# Antibody variants against the WH1 domain of a phosphatase 4 regulatory subunit

Target, the WH1 domain of serine/threonine-protein phosphatase 4 regulatory subunit 3 from *Tetraodon nigroviridis*: MTDTRRRVKVYTLNEDRQWDDRGTGHVSSGYVERFKGTSLLVRAESDGSLLLESKINPNTAYQKQQDTLIVWSEAENYDLALSFQEKAGCDEIWEKICQV

Starting antibody Fv: VH: QVQLVQSGAEVKKPGASVKVSCKGSGYTFTNNGLHWVRQAPGQRLEWIGEILPSSGKTYYNQKFKGRVTLTVDISASTAYMELSSLRSEDTAVYYCARPRTELRYSRDLEVWGQGTLVTVSS VL: DVVMTQSPLSLPVTPGEPASISCRSSQSLLKPPLNYGLNWYLQKPGQSPQLLIYGASNRASGVPDRFSGSGSGTDFTLKISRVEAEDVGVYYCMQGLQLPLTFGQGTKVEIK

Folding the sequences together gives this model.
């Protein structure tokens, strides 16, 4: 059935500083050889496409807010947010980020 | 330690202009936006605008459009707010303020300058 | 512009007792993914504003845990569980969701 613990919406911040909903999917963490590091991956529910593939960077200032949101700057002028359906899922990914 | 240090108090006549400086230290100046906020005596805080030092992009409160200009000198880590055509109601303490984080969505103004009193009187 | 309305505007307090300040916005500040517009500031006499709460409920760095924020949408509350003498000053709510950023009228907290 649906894995709600890892279910997230992916948002990107646009030029007008409004959050664009990029889709709903399931987040996981794992090693990605291309990045040589542990990364966050989000697979879209709709078609299985990759909504996000982001290396966890120890120098990035990740923010956890409202118990269910993780926000960070991927690059200059490229801000991302993961909005979790469940606090437990957010906490789990947050712990993975902190371990890096 | 992160600081914003502003230029000193100014006394101006109506119709003149004022330029207040705000020097940032203890952080990479281009990493955060910089906001300007004023407070007239006994009044609430009022947002004037924001400048993004990295690009020079500005956002203005429409109330001040045409009279306010925000600029930066990146090499001096200093921002400037110039207000023209001064009126007596522009008498206020002017603050610069920096958001808590580098994230562009953040408008949580955590670091504030000490304030600059601008008095407009005839 | 989003109008921010605080109550009460004046709040005399006795040290050691709780205090509560209300802030209401003319538009919802809840925009997915964030309820990120609502801040609380304290301006102590003769000082610059100091950020207390961001995102409605998150304490800023160095802010004592006697301060707490709650609420969403249009109705927000700042609570001080046990007021101390150093807590006197004017408290402002602010929305950062839409430009221009707008502040409430302020609530003056003073020792009675």

All structures and binding effects described here are computed, not measured. Antibody residues are marked HC (heavy chain) or LC (light chain) and numbered sequentially along each chain; unmarked residues belong to the target.

The site combines hydrophobic strand residues (Tyr11, Leu13, Trp19, Leu69, Val71) with polar ones, including Arg17, Asp79 and the loop residues Glu76 and Asn77. Each mutant is built on and compared with the baseline, the best design so far.

## The heavy chain around Glu76 and Asp79

The first mutant changes HC serine 54 to arginine, leucine 103 to phenylalanine and arginine 104 to tyrosine. HC Ser54 grazes Glu76, HC Leu103 lies against Gln63 and Val71 through Ser73, and HC Arg104 contacts Leu13 and Asn77 while forming a salt bridge with Asp79. The combination is predicted to be neutral and is set aside. HC Arg54 and HC Tyr104 both meet Glu76, perhaps offsetting the lost salt bridge.

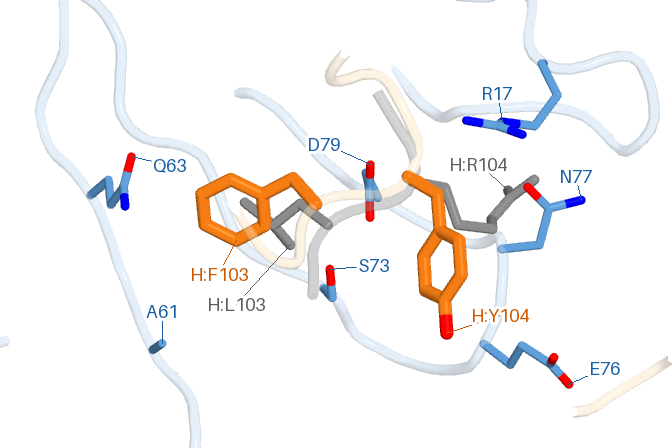
HC arginine 104 to tyrosine and leucine 103 to phenylalanine near Gln63 and Asp79, with old side chains gray, new ones orange and target residues blue. In every panel, a dashed line is a polar contact in that particular model; a bond that most other predictions lack is treated as absent in the text.

The next mutant combines HC serine 54 to arginine and arginine 104 to serine with LC leucine 99 to phenylalanine, where the leucine has no stable contact. It is predicted to improve binding greatly and becomes the baseline. HC Arg54 rests against Glu76 and LC Phe99 against Arg17. HC Ser104 hydrogen-bonds to the Asn77 backbone and, through its own backbone, to Arg17 and Asp79. A small residue may seat this loop better, though the three mutations share the credit.

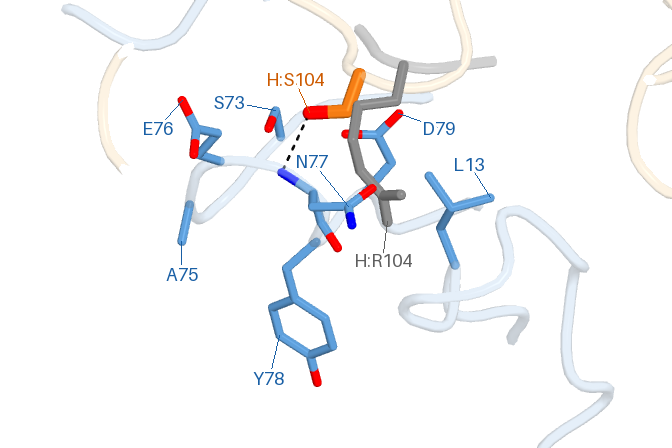
HC arginine 104 to serine, beside Leu13, Asn77 and Asp79.

HC arginine 54 to histidine and tyrosine 59 to glutamate come with LC leucine 34 to serine. The arginine contacts Glu76; the tyrosine, Glu15, Arg17 and Asn77; the leucine, Trp19 and Leu69. This set is expected to hurt badly. The antibody adopts another pose, with HC His54 bonding to Glu86 and the other two replacements making no lasting contact. Losing packing on both chains may unseat it.

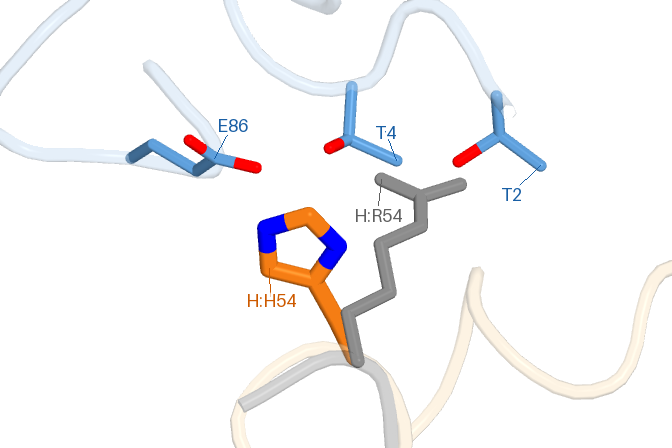
HC arginine 54 to histidine near Thr2, Thr4 and Glu86, with the old binder overlaid on the new pose.

Next, HC leucine 52 to aspartate and arginine 54 to tyrosine join LC tyrosine 36 to asparagine. Both original HC residues touch Glu76, and LC Tyr36 hydrogen-bonds to Trp19. The mutant is predicted to be strongly deleterious. No reliable pose emerges, so repulsion between HC Asp52 and Glu76 is only a possibility.

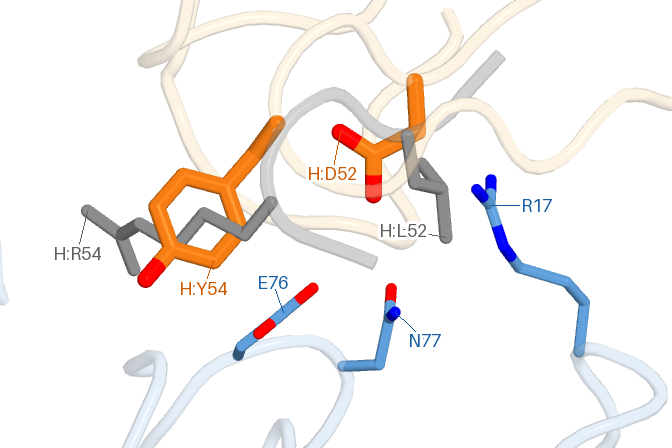
HC leucine 52 to aspartate and arginine 54 to tyrosine, with Arg17, Glu76 and Asn77.

## The surface around Trp19 and Gln65

HC leucine 52 to alanine and tyrosine 105 to valine shorten two side chains. The leucine covers Glu76 and Asn77, while the tyrosine lies on Leu13 and Trp19 and bonds to Gln65. Together they are predicted to impair binding. HC Ala52 no longer reaches Asn77, and HC Val105 keeps its hydrophobic partners but loses Gln65, suggesting that reach matters at one or both positions.

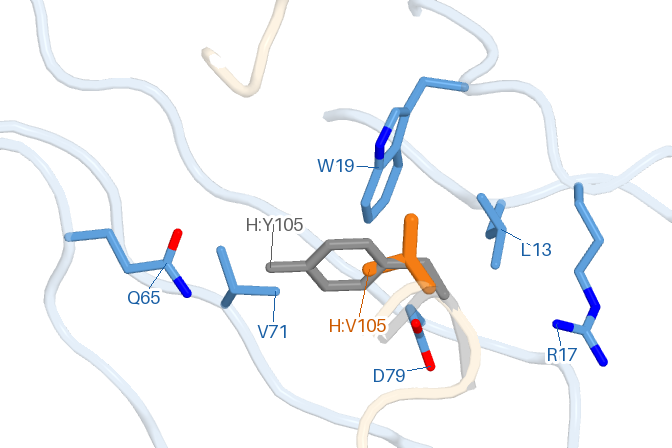
HC tyrosine 105 to valine, among Leu13, Trp19 and Gln65.

The following mutant makes LC lysine 31 to valine, proline 32 to leucine and leucine 34 to glycine mutations. The lysine brushes Gln18, the proline skims Tyr11 and Trp19, and the leucine sits on Trp19 and Leu69. The set is expected to help slightly and is carried forward. LC Leu32 now packs against Tyr11, Trp19 and Leu69, plausibly taking over the hydrophobic role of LC Leu34.

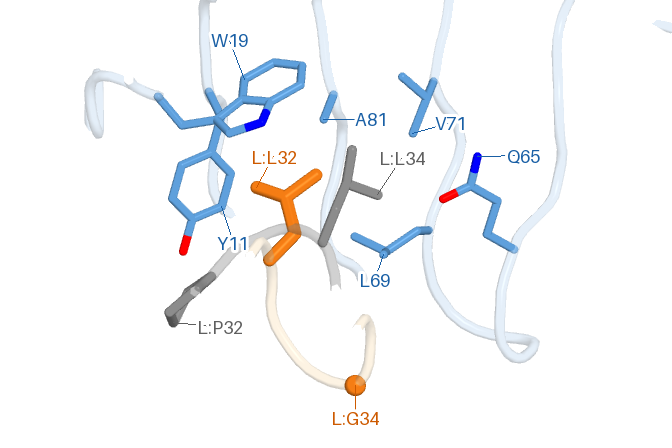
LC proline 32 to leucine and leucine 34 to glycine, near Tyr11, Trp19 and Leu69.

HC tyrosine 105 to tryptophan accompanies LC glycine 34 to threonine and asparagine 35 to serine. The tyrosine and asparagine both hydrogen-bond to Gln65, and the glycine just reaches Gln66. Predicted binding hardly changes, so the baseline stands. Both Gln65 bonds disappear, but HC Trp105 still covers Leu13 and Trp19. Aromatic bulk may matter more there than the hydroxyl.

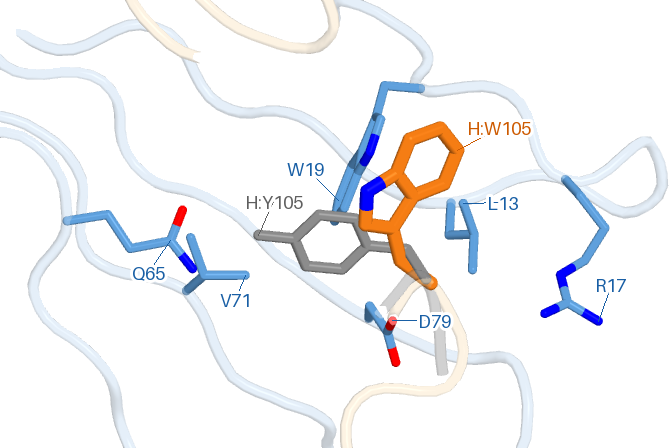
HC tyrosine 105 to tryptophan, with Leu13, Trp19 and Gln65.

LC asparagine 35 to aspartate and leucine 97 to tyrosine replace a Gln65 partner and a residue without a consistent contact. The pair is predicted to be neutral and is not kept. LC Tyr97 gains hydrogen bonds to Gln18 while LC Asp35 loses the one to Gln65, possibly an even trade.

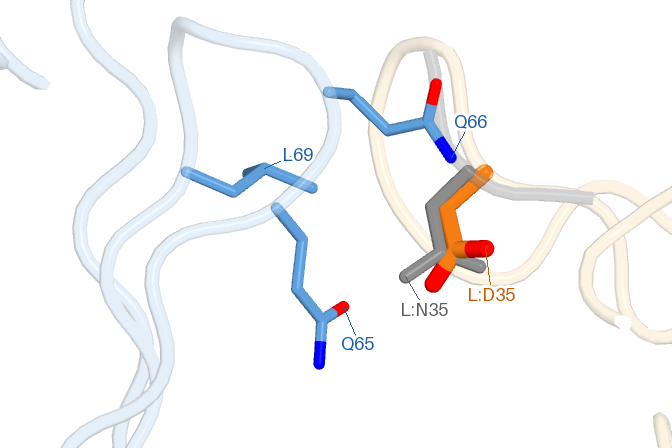
LC asparagine 35 to aspartate, beside Gln65, Gln66 and Leu69.

LC leucine 97 to tyrosine then appears with LC glycine 96 to tyrosine. Neither original residue steadily touches the target. This pairing is predicted to be beneficial and becomes the baseline. The LC Tyr97 backbone bonds to Gln18, whereas LC Tyr96 finds no stable target partner. It might shape the loop, but the contacts do not fully explain the gain.

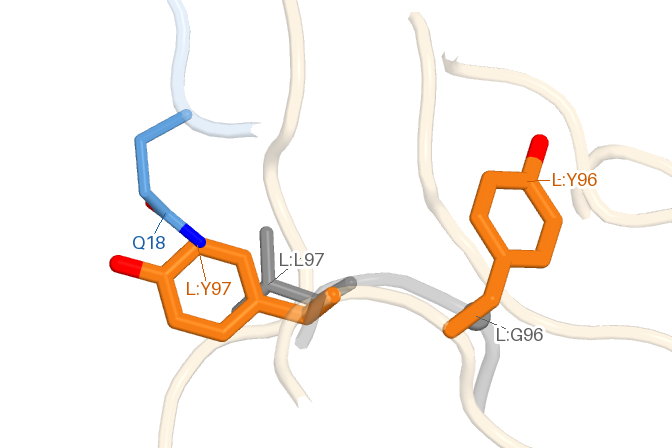
LC glycine 96 to tyrosine and leucine 97 to tyrosine, with Gln18.

HC leucine 34 to methionine, at a position with no regular target contact, is paired with LC asparagine 35 to aspartate, again replacing the Gln65 partner. The mutant is expected neither to help nor to hurt, and is dropped. LC Asp35 and HC Tyr105 both lack their Gln65 bonds, further suggesting that these are dispensable.

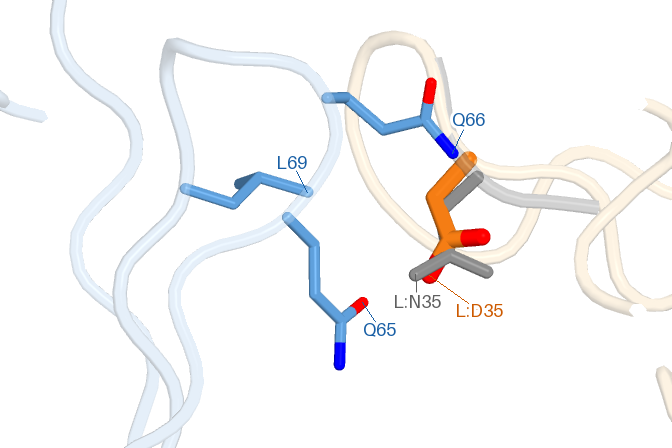
LC asparagine 35 to aspartate, near Gln65, Gln66 and Leu69.

## Arg17 and its surroundings

HC glutamate 50 to glutamine and serine 55 to phenylalanine come with LC phenylalanine 99 to glutamine. In the baseline, HC Glu50 forms a salt bridge with Arg17, LC Phe99 leans on that arginine, and HC Ser55 hydrogen-bonds to Glu76. The mutations are predicted to impair binding severely. HC Gln50 keeps only a hydrogen bond to Arg17, LC Gln99 scarcely reaches it, and HC Phe55 exchanges a side-chain bond for packing. A looser hold on Arg17 is a likely contributor.

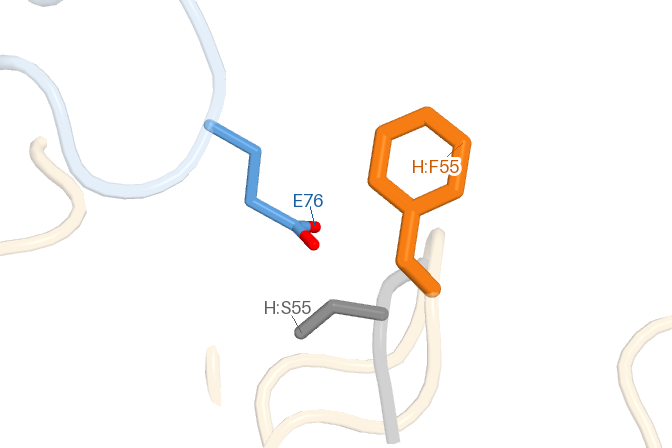
HC serine 55 to phenylalanine, beside Glu76.

Next are HC serine 104 to alanine and arginine 107 to serine. The serine hydroxyl bonds to the Asn77 backbone, and the arginine lies against Arg17, another positive charge. The pair is expected to help, and both mutations enter the baseline. HC Ala104 retains the backbone bonds to Arg17 and Asp79 and nestles against Arg17 and Asn77, while HC Ser107 has no persistent contact. Relief of charge repulsion, closer packing or both could be responsible.

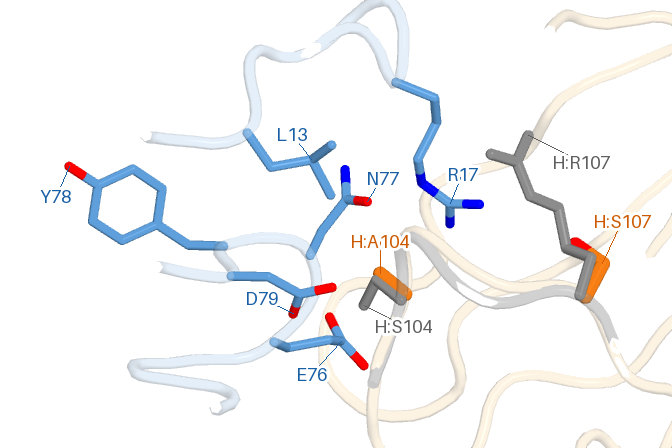
HC serine 104 to alanine and arginine 107 to serine, near Arg17, Asn77 and Asp79.

HC glycine 33 to alanine and leucine 34 to methionine join LC valine 31 to isoleucine. Only the valine has a target contact, a faint one with Trp19. The result is predicted to be slightly deleterious. LC Ile31 now packs against Trp19, but LC Leu32 loses Ala81, LC Gly34 loses Gln66, and HC Ala104 loses its packing with Arg17. The added bulk may nudge the loops out of place.

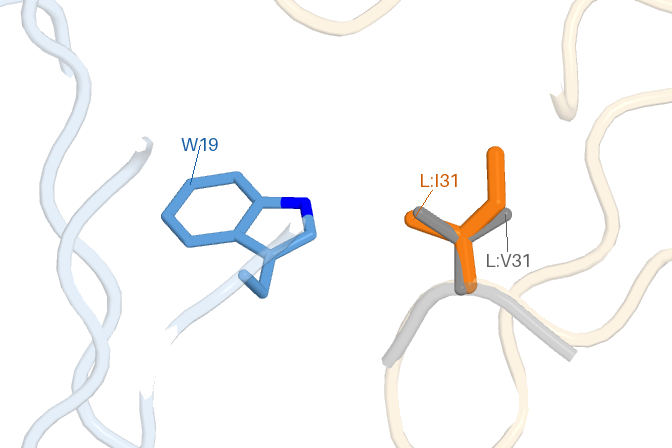
LC valine 31 to isoleucine, beside Trp19.

## HC CDR3 against Asn77 and Asp79

HC threonine 101 to histidine and alanine 104 to aspartate replace a residue that grazes Gln63 and the one resting on Arg17 and Asn77. A large loss of binding is predicted. HC His101 remains peripheral, while HC Asp104 keeps the backbone bonds but puts a negative charge near Asp79. Repulsion is the likeliest cause.

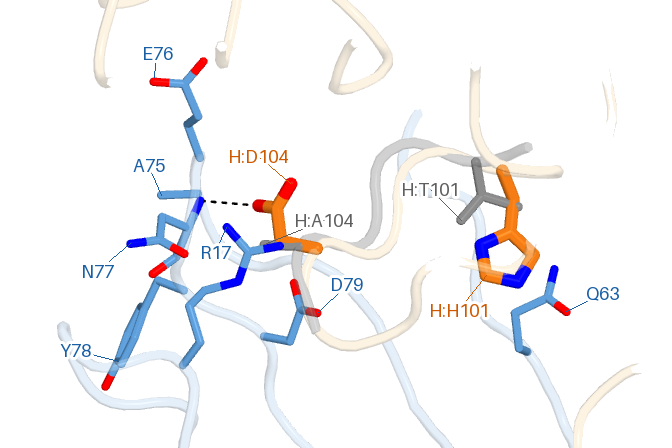
HC alanine 104 to aspartate and threonine 101 to histidine, with Gln63, Asn77 and Asp79.

HC alanine 104 to aspartate recurs with HC proline 53 to asparagine and leucine 103 to histidine. The proline lightly touches Glu76, and the leucine spans Gln63, Val71, Trp72, Ser73 and Asp79. This mutant is expected to hurt greatly. Its pose is too uncertain to interpret, though it plausibly adds lost hydrophobic packing to the charge conflict.

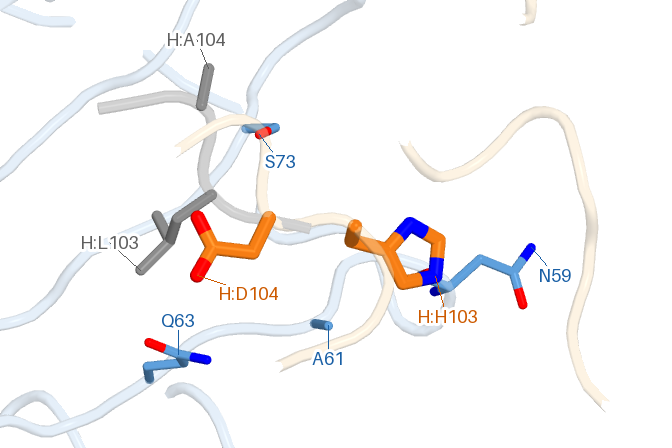
HC leucine 103 to histidine and alanine 104 to aspartate near Ala61, Gln63 and Ser73, with the old binder overlaid on the new pose.

HC serine 55 to asparagine and alanine 104 to glutamate alter a hydrogen-bonding partner of Glu76 and the contact with Arg17 and Asn77. They are predicted to be strongly deleterious. HC Glu104 presses against Asp79, HC Asn55 loses the Glu76 bonds, and HC Leu52 loses its packing on that loop. Adjacent acids again seem unfavorable, although either mutation could contribute.

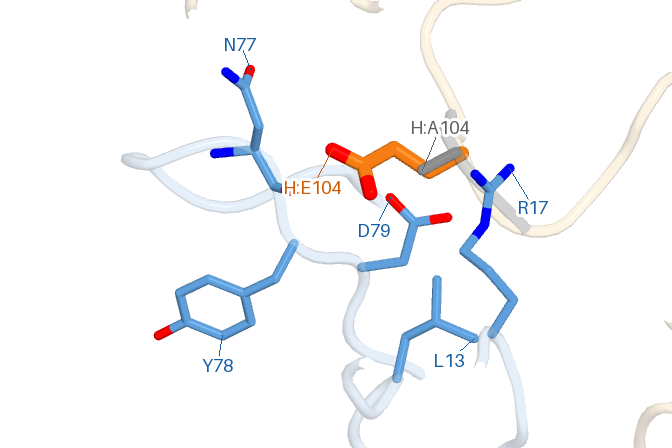
HC alanine 104 to glutamate, among Arg17, Asn77 and Asp79.

HC glutamate 102 to serine is combined with HC alanine 104 to asparagine. The glutamate bonds to the Ala61 backbone and touches Ser73; the alanine lies on Arg17 and Asn77. The effect is predicted to be neutral, leaving the baseline in place. HC Ser102 makes only glancing contacts, while HC Asn104 adds hydrogen bonds to Ser73, Asp79 and the Asn77 backbone. Asparagine is about the size of aspartate, so its tolerance points to charge as aspartate's problem.

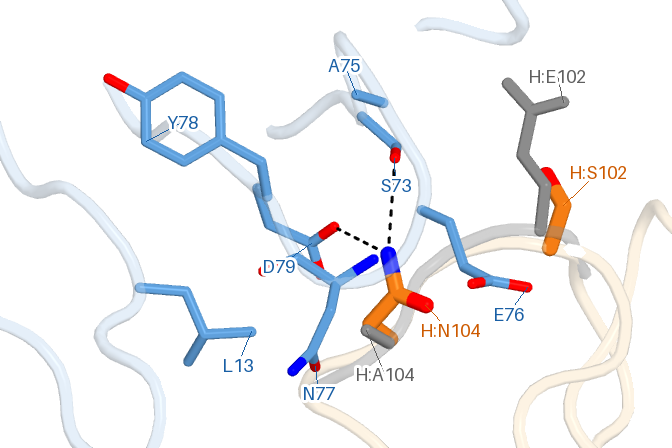
HC alanine 104 to asparagine and glutamate 102 to serine, near Ser73, Asn77 and Asp79.

## The whole interface

The best design carries HC Arg54, Ala104 and Ser107, together with LC Val31, Leu32, Gly34, Tyr96, Tyr97 and Phe99. It has a confidently modelled interface and is predicted to bind far better than the start.

Its sequence: VH: QVQLVQSGAEVKKPGASVKVSCKGSGYTFTNNGLHWVRQAPGQRLEWIGEILPRSGKTYYNQKFKGRVTLTVDISASTAYMELSSLRSEDTAVYYCARPRTELAYSSDLEVWGQGTLVTVSS VL: DVVMTQSPLSLPVTPGEPASISCRSSQSLLVLPGNYGLNWYLQKPGQSPQLLIYGASNRASGVPDRFSGSGSGTDFTLKISRVEAEDVGVYYCMQYYQFPLTFGQGTKVEIK

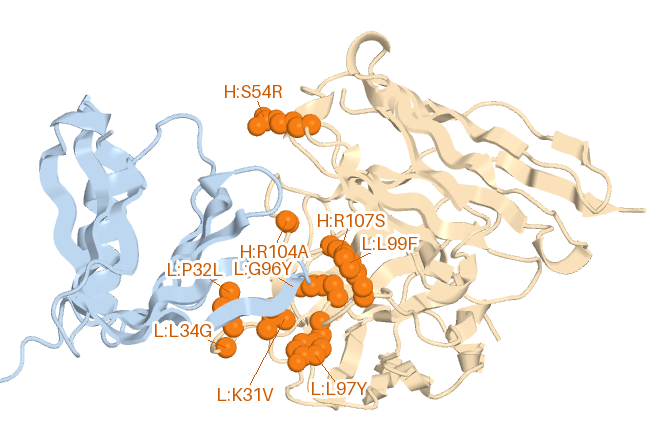
The final complex, with the target pale blue, the binder pale orange and side chains that differ from the start as orange spheres.

At the center of this site, the predictions favor a small, uncharged residue at HC 104 whose backbone bonds to Arg17 and Asp79, flanked by a hydrophobic HC 103 and an aromatic HC 105. Around Arg17, they favor an acid at HC 50, aromatic rings at HC 59 and LC 99, and a small neutral HC 107. HC Leu52, Arg54 and Ser55 suit the Glu76 loop, LC Leu32 covers the Tyr11, Trp19 and Leu69 patch, and tyrosines at LC 96 and 97 are favored together. Hydrogen bonds to Gln65 appear optional.

Because every mutant combines mutations, these individual preferences are inferences. The predictions argue most consistently against an acid at HC 104, and also disfavor designs that put acids at HC 52 or 59 or strip away the salt bridge and aromatic packing around Arg17.